The starting design is a nanobody that sits against a helix and the neighbouring strands of its target, a SnoaL-like domain-containing protein from Cyanophyceae.

Target sequence: MKLQNQSVYKYSIESKISLHSIVLNYYQLIDEQKINEVLNLFSETASYARCEEVFSGIKALENFYKNERKITGHHEIKNLWIIGRTAIVEGIFRGKGADGKPKKVSFADFFTFNDEGKVQNRRTYLMLGGSYVKA

Starting nanobody: QVQLQESGGGLVQPGGSLRLSCAASGSISKYNIMGWYRQVPGKERELVATIDTFDNADFADSARGRFTISRGNAKNTVYLQMNNLKPEDTAVYYCWSLNVLGGQPETWGQGTQVTVSS

Structure prediction before any mutation:
């Protein structure tokens, strides 16, 4: 079976399968530290928002992934939903933080894709800040 | 290697129901999407329904609202419940599995005939 659109009125399910594959591949690639392959998933004009930062354009993304991202580990994906050209992910990261110490953090990611199947926007939410609500 | 075996096909009257089963054996990746295609002689196989590793289902327009897809308790069995069957649902139904991260990208079953006729 071909996953690519073959004719007019090709089914939306096949488009969802393609996006499903791209999202899971992102986490496999980033866990394996294959940064250039990770960057190839993004459009030239893509943006990534995380915490209090926004990285706009492929040059900013390249700098983030190659020089600023200091975590290593494994993303355990718990759920993935595809709605149109948006993928929503829930997962748990287990590994080492930027300080080299063990870290476990639950996360959500929102990916939006352009017409070419490249990531146009990524947004990450981390389940942190327990002391914000409780002392 | 993944192997897929379908069952549950047969002859049914219009408006009736059938439940197709697909048992998978061998090494199944946790990233496998499973589903059903169908083929009418002289036409290309067309996607009917899929279920992903997180149990999210999707359906072709021709099946939406009439068919449901689910996994069994062992997670290596997939079911297609077909309700309110119509003559145009007559086809050979194939179980299908896709490893979305590569390795063994696609696997097909042998097919099971569904005939909807008065």
């Amino acid at each position: 079976m071909k996953l690519q659109n073959q004719s007019v009125y090709k089914y939306s399910i096949e488009s969802k399968i393609s996006l499903h594959s791209i999202v899971l591949n992102y986490y496999q690639l980033i866990d394996e530290q294959k940064i250039n392959e990770v960057l190839n998933l993004f459009s030239e004009t893509a943006s990534y928002a995380r915490c209090e930062e926004v990285f706009s354009g492929i040059k900013a993304l390249e700098n983030f992934y190659k020089n600023e991202r200091k975590i290593t580990g494994h993303h355990e994906i718990k759920n993935l939903w595809i709605i149109g050209r948006t993928a929503i992910v829930e997962g748990i990261f287990r590994g080492k933080g930027a300080d080299g110490k063990p870290k476990k953090v639950s996360f959500a990611d929102f990916f939006t894709f352009n017409d070419e199947g490249k990531v146009q926007n990524r947004r990450t939410y981390l389940m942190l800040g327990g002391s914000y609500v409780k002392a | 290697q993944v192997q897929l075996q379908e069952s549950g096909g047969g002859l049914v009257q219009p408006g009736g129901s059938l439940r197709l089963s697909c048992a998978a054996s061998g090494s199944i990746s946790k990233y496998n999407i499973m589903g059903w295609y169908r083929q009418v002689p002289g036409k290309e196989r067309e996607l009917v329904a899929t279920i992903d590793t997180f149990d999210n289902a999707d359906f072709a327009d021709s099946a939406r609202g009439r068919f449901t897809i689910s996994r069994g308790n062992a997670k290596n069995t997939v079911y297609l419940q077909m309700n309110n069957l119509k003559p145009e649902d007559t086809a050979v139904y194939y179980c299908w599995s896709l490893n979305v991260l590569g390795g063994q990208p696609e696997t097909w079953g042998q097919g099971t005939q569904v005939t909807v006729s008065s």

All structures and all gains or losses in binding described here are computed, and none has been checked by experiment. Residues are numbered sequentially along each chain, not by an antibody scheme.

Along the helix, the binder's L47, T50 and D58 gather around target I13, and D58 forms a salt bridge with target K16. Binder I33 and D52 meet target H20, while binder Y31, V100 and L101 cover the target's S21, L24 and N25 between them. On the strand side, binder F54 lies across target I77 to L80, and binder N56 hydrogen bonds to the backbone of L80. This design is the first reference, the best so far against which a candidate is compared.

## F54A

What happens when F54A trims away the CDR2 ring that rests on target I77, K78, N79 and L80?

Predicted affinity falls sharply. The candidate cannot be placed on the target with confidence, which suggests that the broad ring is an anchor that a methyl group cannot replace.

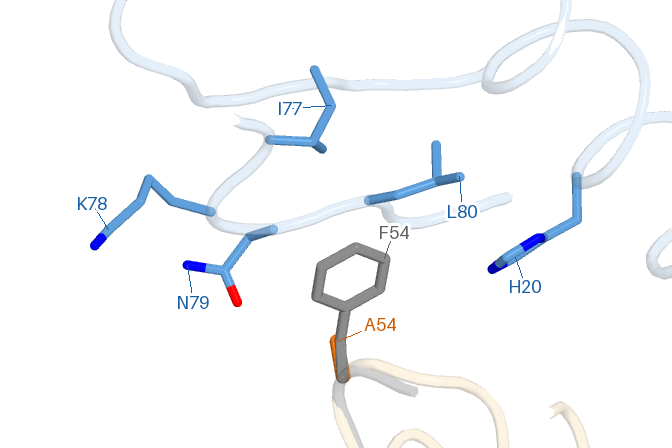
F54A laid onto the reference pose, with the old side chain gray, the new one orange and target H20 and I77 to L80 blue. These views use one predicted model apiece and draw its polar contacts as dashes; the text counts only contacts that most of the models share.

## L101A

In CDR3, L101 lies against target L24 and N25. How does shortening it with L101A play out?

The candidate ranks lower. Alanine only grazes target Q28, and although binder F54 gains contact with target H20, that apparently does not repay the lost hydrophobic packing on the helix.

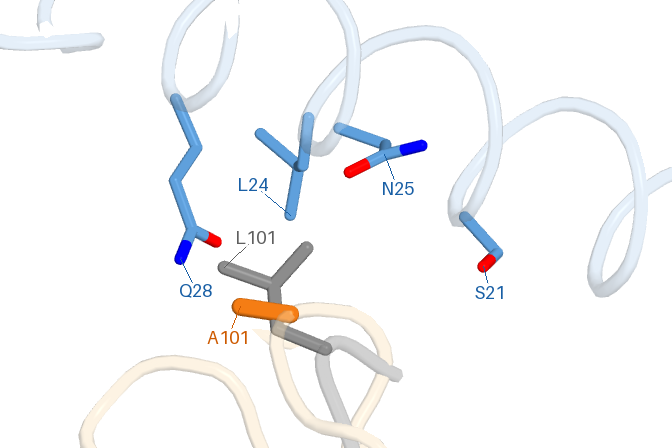
L101A beside target S21, L24, N25 and Q28.

## D58L

Binder D58 touches target I13 and pairs its charge with target K16. What does the hydrophobic change D58L do?

It is predicted to impair binding severely, and no reliable pose emerges. Leucine might suit I13, but it cannot form the salt bridge, whose loss is the likely cost.

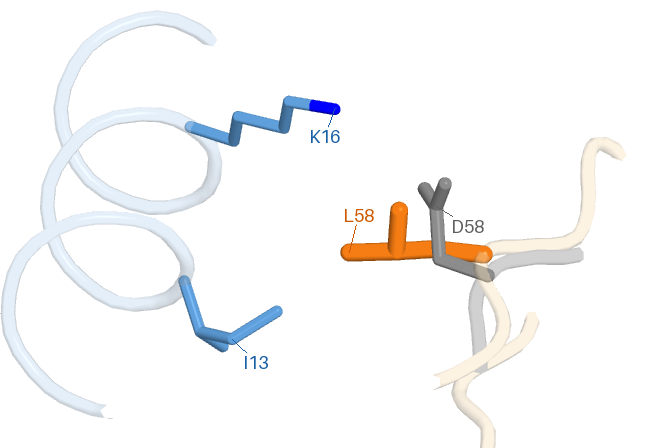
D58L with target I13 and K16.

## F54H

How does F54H fare, putting a different ring where the binder's phenylalanine covers target I77 to L80?

It is far inferior by the score, with no dependable placement. Histidine is smaller and more polar, so being aromatic is probably not enough at this site.

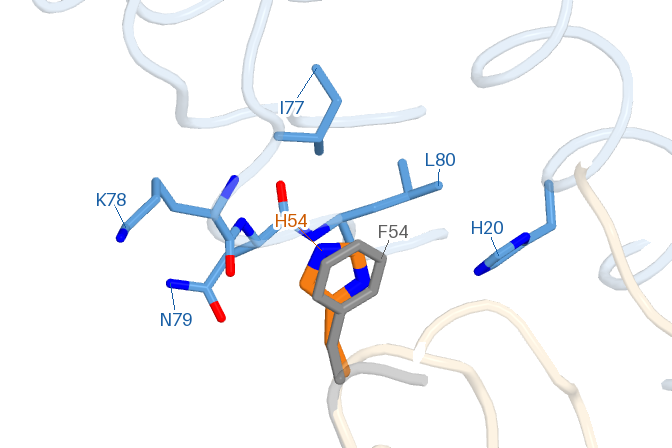
F54H overlaid on the reference pose, near target H20 and I77 to L80.

## F54N

What if F54N offers an amide to the same stretch, target I77 to L80, in place of the ring?

Predicted binding is greatly reduced, and the pose is again uncertain. Taken together, alanine, histidine and asparagine suggest that this patch needs a large nonpolar face, even though it includes the polar K78 and N79.

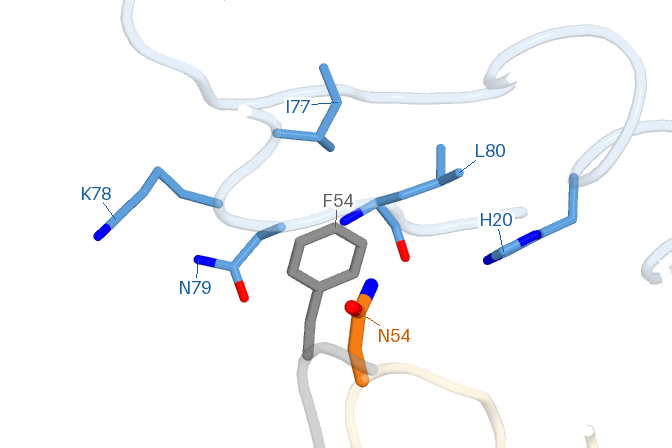
F54N with target H20 and I77 to L80.

## L101W

L101W swaps the binder's leucine on target L24 and N25 for a bulky double ring. Where does that leave the design?

It ranks below the reference. Tryptophan reaches target L24 and Q28, but the pose shifts and the backbone of binder V100 loses its hydrogen bond to target S21. The ring may be too large to fit without moving the loop.

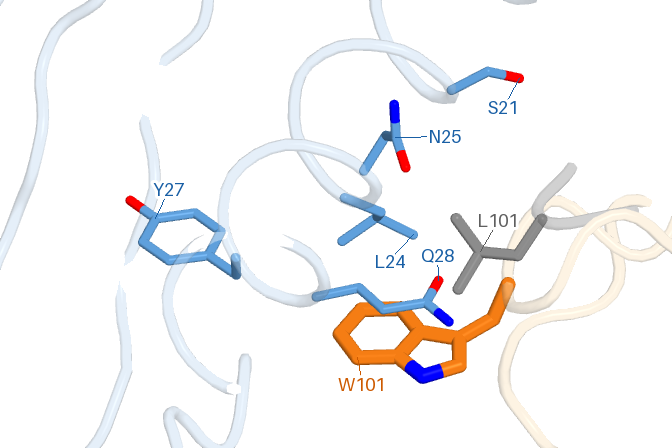
L101W among target S21, L24, N25, Y27 and Q28.

## L101Y

And what of L101Y, which replaces that leucine's contact with target L24 and N25 by a tyrosine?

Predicted affinity falls. Tyrosine keeps both contacts and adds target Q28, while binder T53 and F54 pick up target H20. However, binder Y31 leaves target L24, binder D58 stops packing against target K16, and binder V100 loses its bond to target S21. Extra bulk here seems to unsettle the rest of the interface.

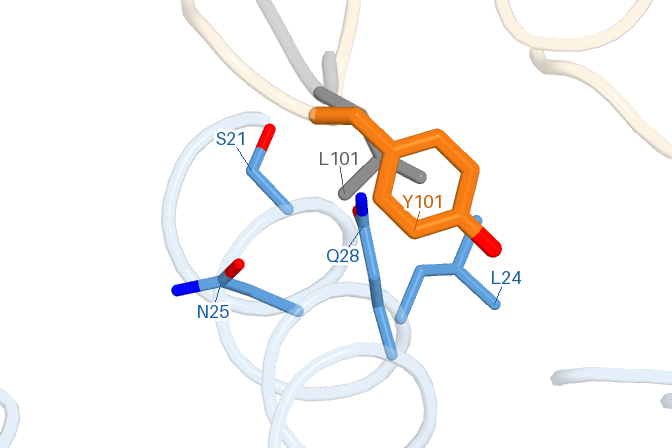
L101Y beside target S21, L24, N25 and Q28.

## I33R

In CDR1, I33 contacts target I17 and H20. What follows when I33R introduces a long, charged side chain?

The candidate ranks higher and becomes the reference, so I33R is carried forward. Arginine keeps I17 but leaves H20, and binder V100 trades its bond to target S21 for packing against target L24. Arginine's hydrocarbon stem may serve I17 while its charged tip stays in water, though the contacts do not fully explain the gain.

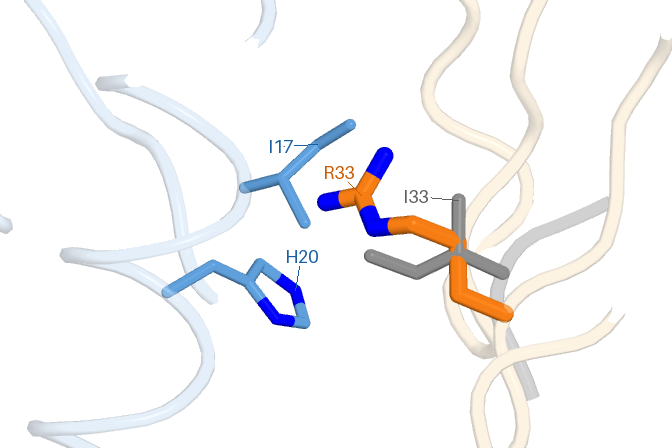
I33R with target I17 and H20.

## R33H

With the binder's arginine now resting on target I17, how does R33H compare?

It ranks far lower. Histidine touches both I17 and H20 of the target, binder F54 also meets H20, and binder V100 gives up target L24 to regain its bond to target S21. This resembles the arrangement with isoleucine, hinting that arginine allows a better overall seating.

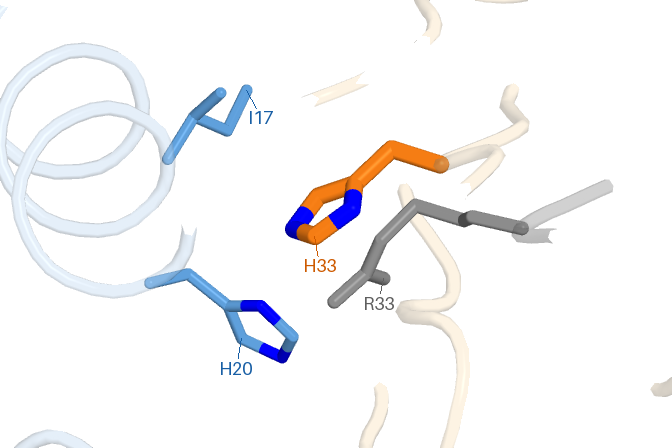
R33H with target I17 and H20.

## N56M

Binder N56 hydrogen bonds to the backbone of target L80. What is the effect of N56M?

Predicted affinity drops steeply. Methionine merely brushes target W81 and has no amide to offer the strand. The exposed backbone probably needs a polar partner more than a greasy neighbour.

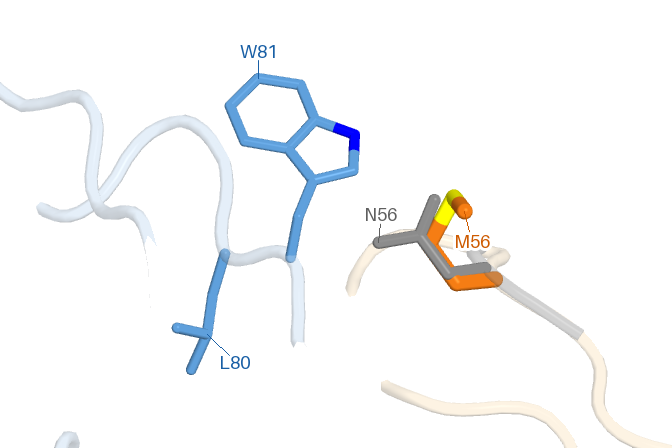
N56M near target L80 and W81.

## Y31R

In the reference, binder Y31 lies against target L24 and I77. How does another CDR1 arginine, Y31R, perform?

This change is predicted to impair binding greatly. The arginine finds no lasting contact, and binder D52 loses a hydrogen bond to target H20, although binder F54 now touches that histidine. Tyrosine's ring likely suits the hydrophobic surface between helix and strand better than a flexible, charged chain does.

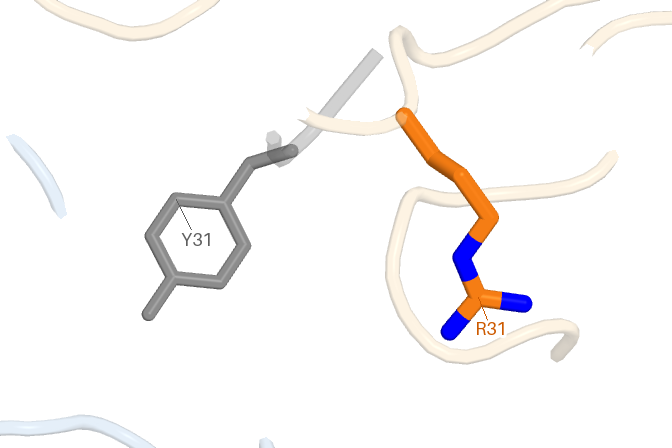
Y31R, with the old binder laid onto the new pose and no target residue near enough to draw.

## D58T

What if D58T puts a small, neutral polar residue where the binder's aspartate touches target I13 and pairs with target K16?

The candidate is far inferior by the score and has no trustworthy pose. Threonine and leucine differ in size and polarity but both lack the negative charge, which points to the salt bridge as the feature that matters.

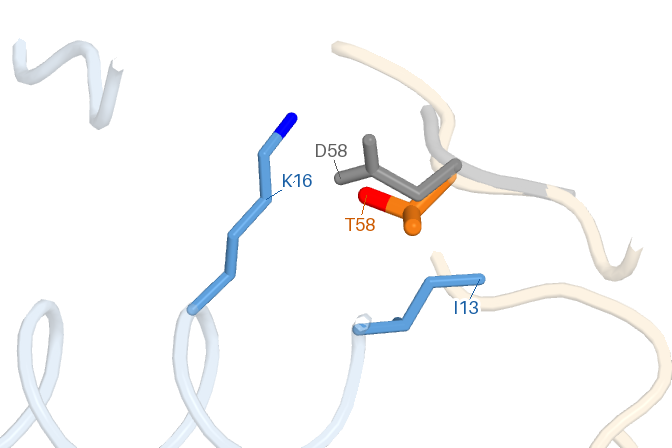
D58T overlaid on the reference pose, with target I13 and K16.

## N99A

N99 in CDR3 makes no persistent contact with the target. What comes of N99A?

Predicted binding is improved, and N99A joins I33R in the reference. Alanine has no stable contact either, so the interface offers no direct explanation. An effect on the shape of the loop bearing binder V100 and L101 is one possibility.

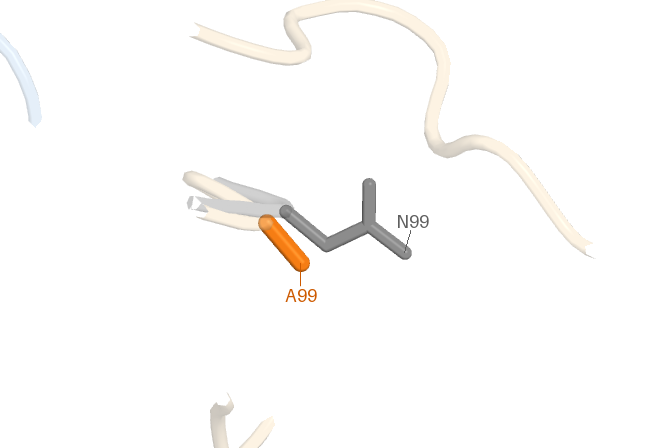
N99A, with no target residue close enough to show.

## Q104F

Binder Q104 has no regular partner on the target in this reference. How does the aromatic change Q104F do?

It ranks lower. Phenylalanine does settle against target S21, but a small polar serine probably offers the ring little reward. The contact alone does not account for the decline.

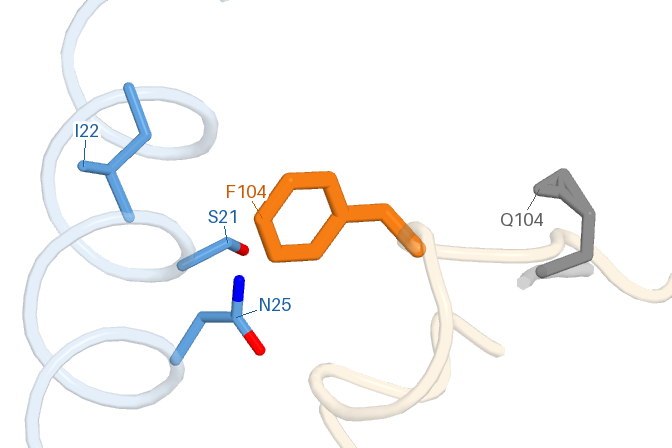
Q104F near target S21, I22 and N25.

## G102R

What happens when G102R gives a side chain to a CDR3 glycine that has no consistent target contact?

Predicted affinity falls a long way, and the binder's position becomes uncertain. Glycine may allow a backbone turn that arginine resists, or there may be no room for so large a residue.

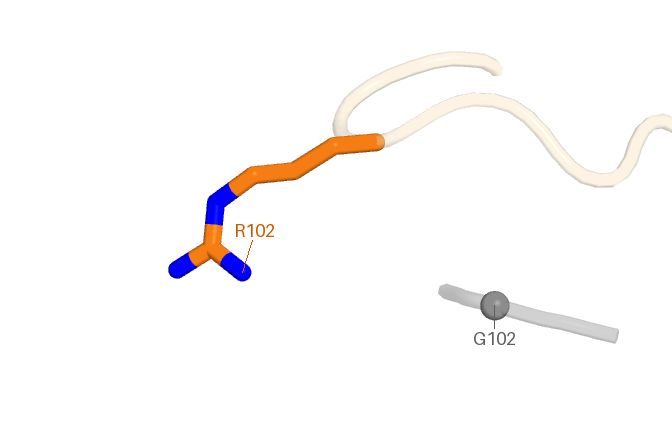
G102R laid onto the reference pose, with no target residue in drawing range.

## P105R

P105, further along CDR3, also lacks a sustained contact with the target. What does P105R bring?

Predicted affinity rises, and the reference now carries I33R, N99A and P105R. The arginine itself does not steadily engage the target, but the backbone of binder V100 gains a hydrogen bond to target N25. Removing proline's constraint may let the loop settle better against the helix.

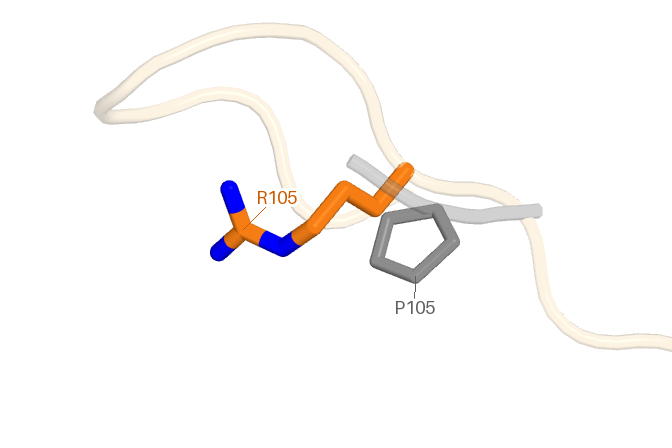
P105R, with no target residue near enough to appear.

## Q104F alongside R105

In this reference, binder Q104 rests against target S21 and hydrogen bonds to it. How does Q104F fare in this setting?

Predicted binding is essentially unchanged, so the reference keeps glutamine. Phenylalanine lies against target I17 and S21, binder F54 adds target H20, and the backbone of binder V100 bonds to S21. These gains may offset the lost glutamine bond. The same change ranks lower with proline at binder position 105, so its effect appears to depend on the surrounding loop.

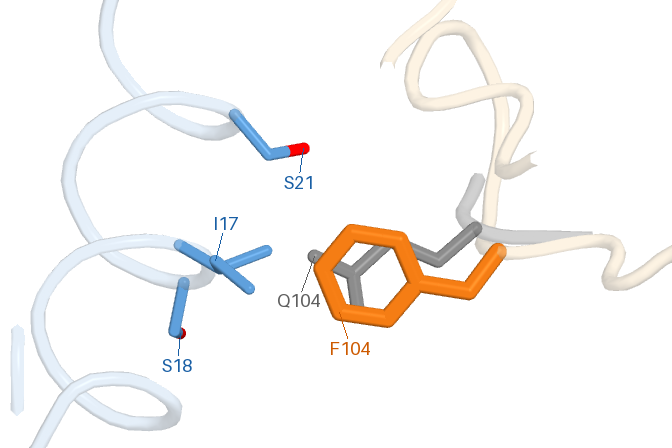
Q104F with target I17, S18 and S21.

## The resulting design

The best design overall combines I33R, N99A and P105R. It ranks far higher than the starting nanobody, and its interface is modelled with confidence.

Final sequence: QVQLQESGGGLVQPGGSLRLSCAASGSISKYNRMGWYRQVPGKERELVATIDTFDNADFADSARGRFTISRGNAKNTVYLQMNNLKPEDTAVYYCWSLAVLGGQRETWGQGTQVTVSS

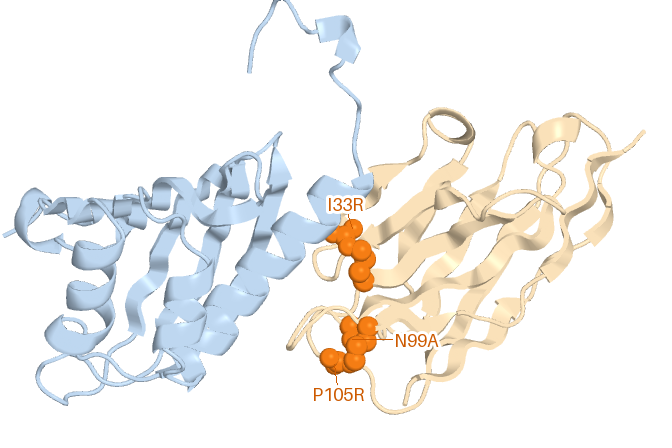
The whole final complex, with the target pale blue, the binder pale orange and the side chains that differ from the start as orange spheres.

## What does this target want from a binder?

The predictions favor a firm CDR2 footing: a large hydrophobic ring at binder position 54 over target I77 to L80, a hydrogen-bonding amide at 56 for the backbone of target L80, and a negative charge at 58 for target K16. In CDR1 they favor tyrosine at 31, spanning target L24 and I77, and arginine at 33 against target I17.

In CDR3 they prefer a medium-sized aliphatic residue, leucine, at 101 against target L24, N25 and Q28, with glycine beside it at 102. Alanine at 99 and arginine at 105 seem to help indirectly. In the final model, the backbones of binder V100 and G102 bond to target N25, and binder Q104 bonds to target S21.

The predictions argue against a smaller or more polar residue at binder position 54, the loss of the amide at 56 or the charge at 58, arginine at 31 or 102, histidine at 33, and either alanine or a bulky ring at 101. An added contact, such as phenylalanine makes at 104, does not by itself raise predicted affinity.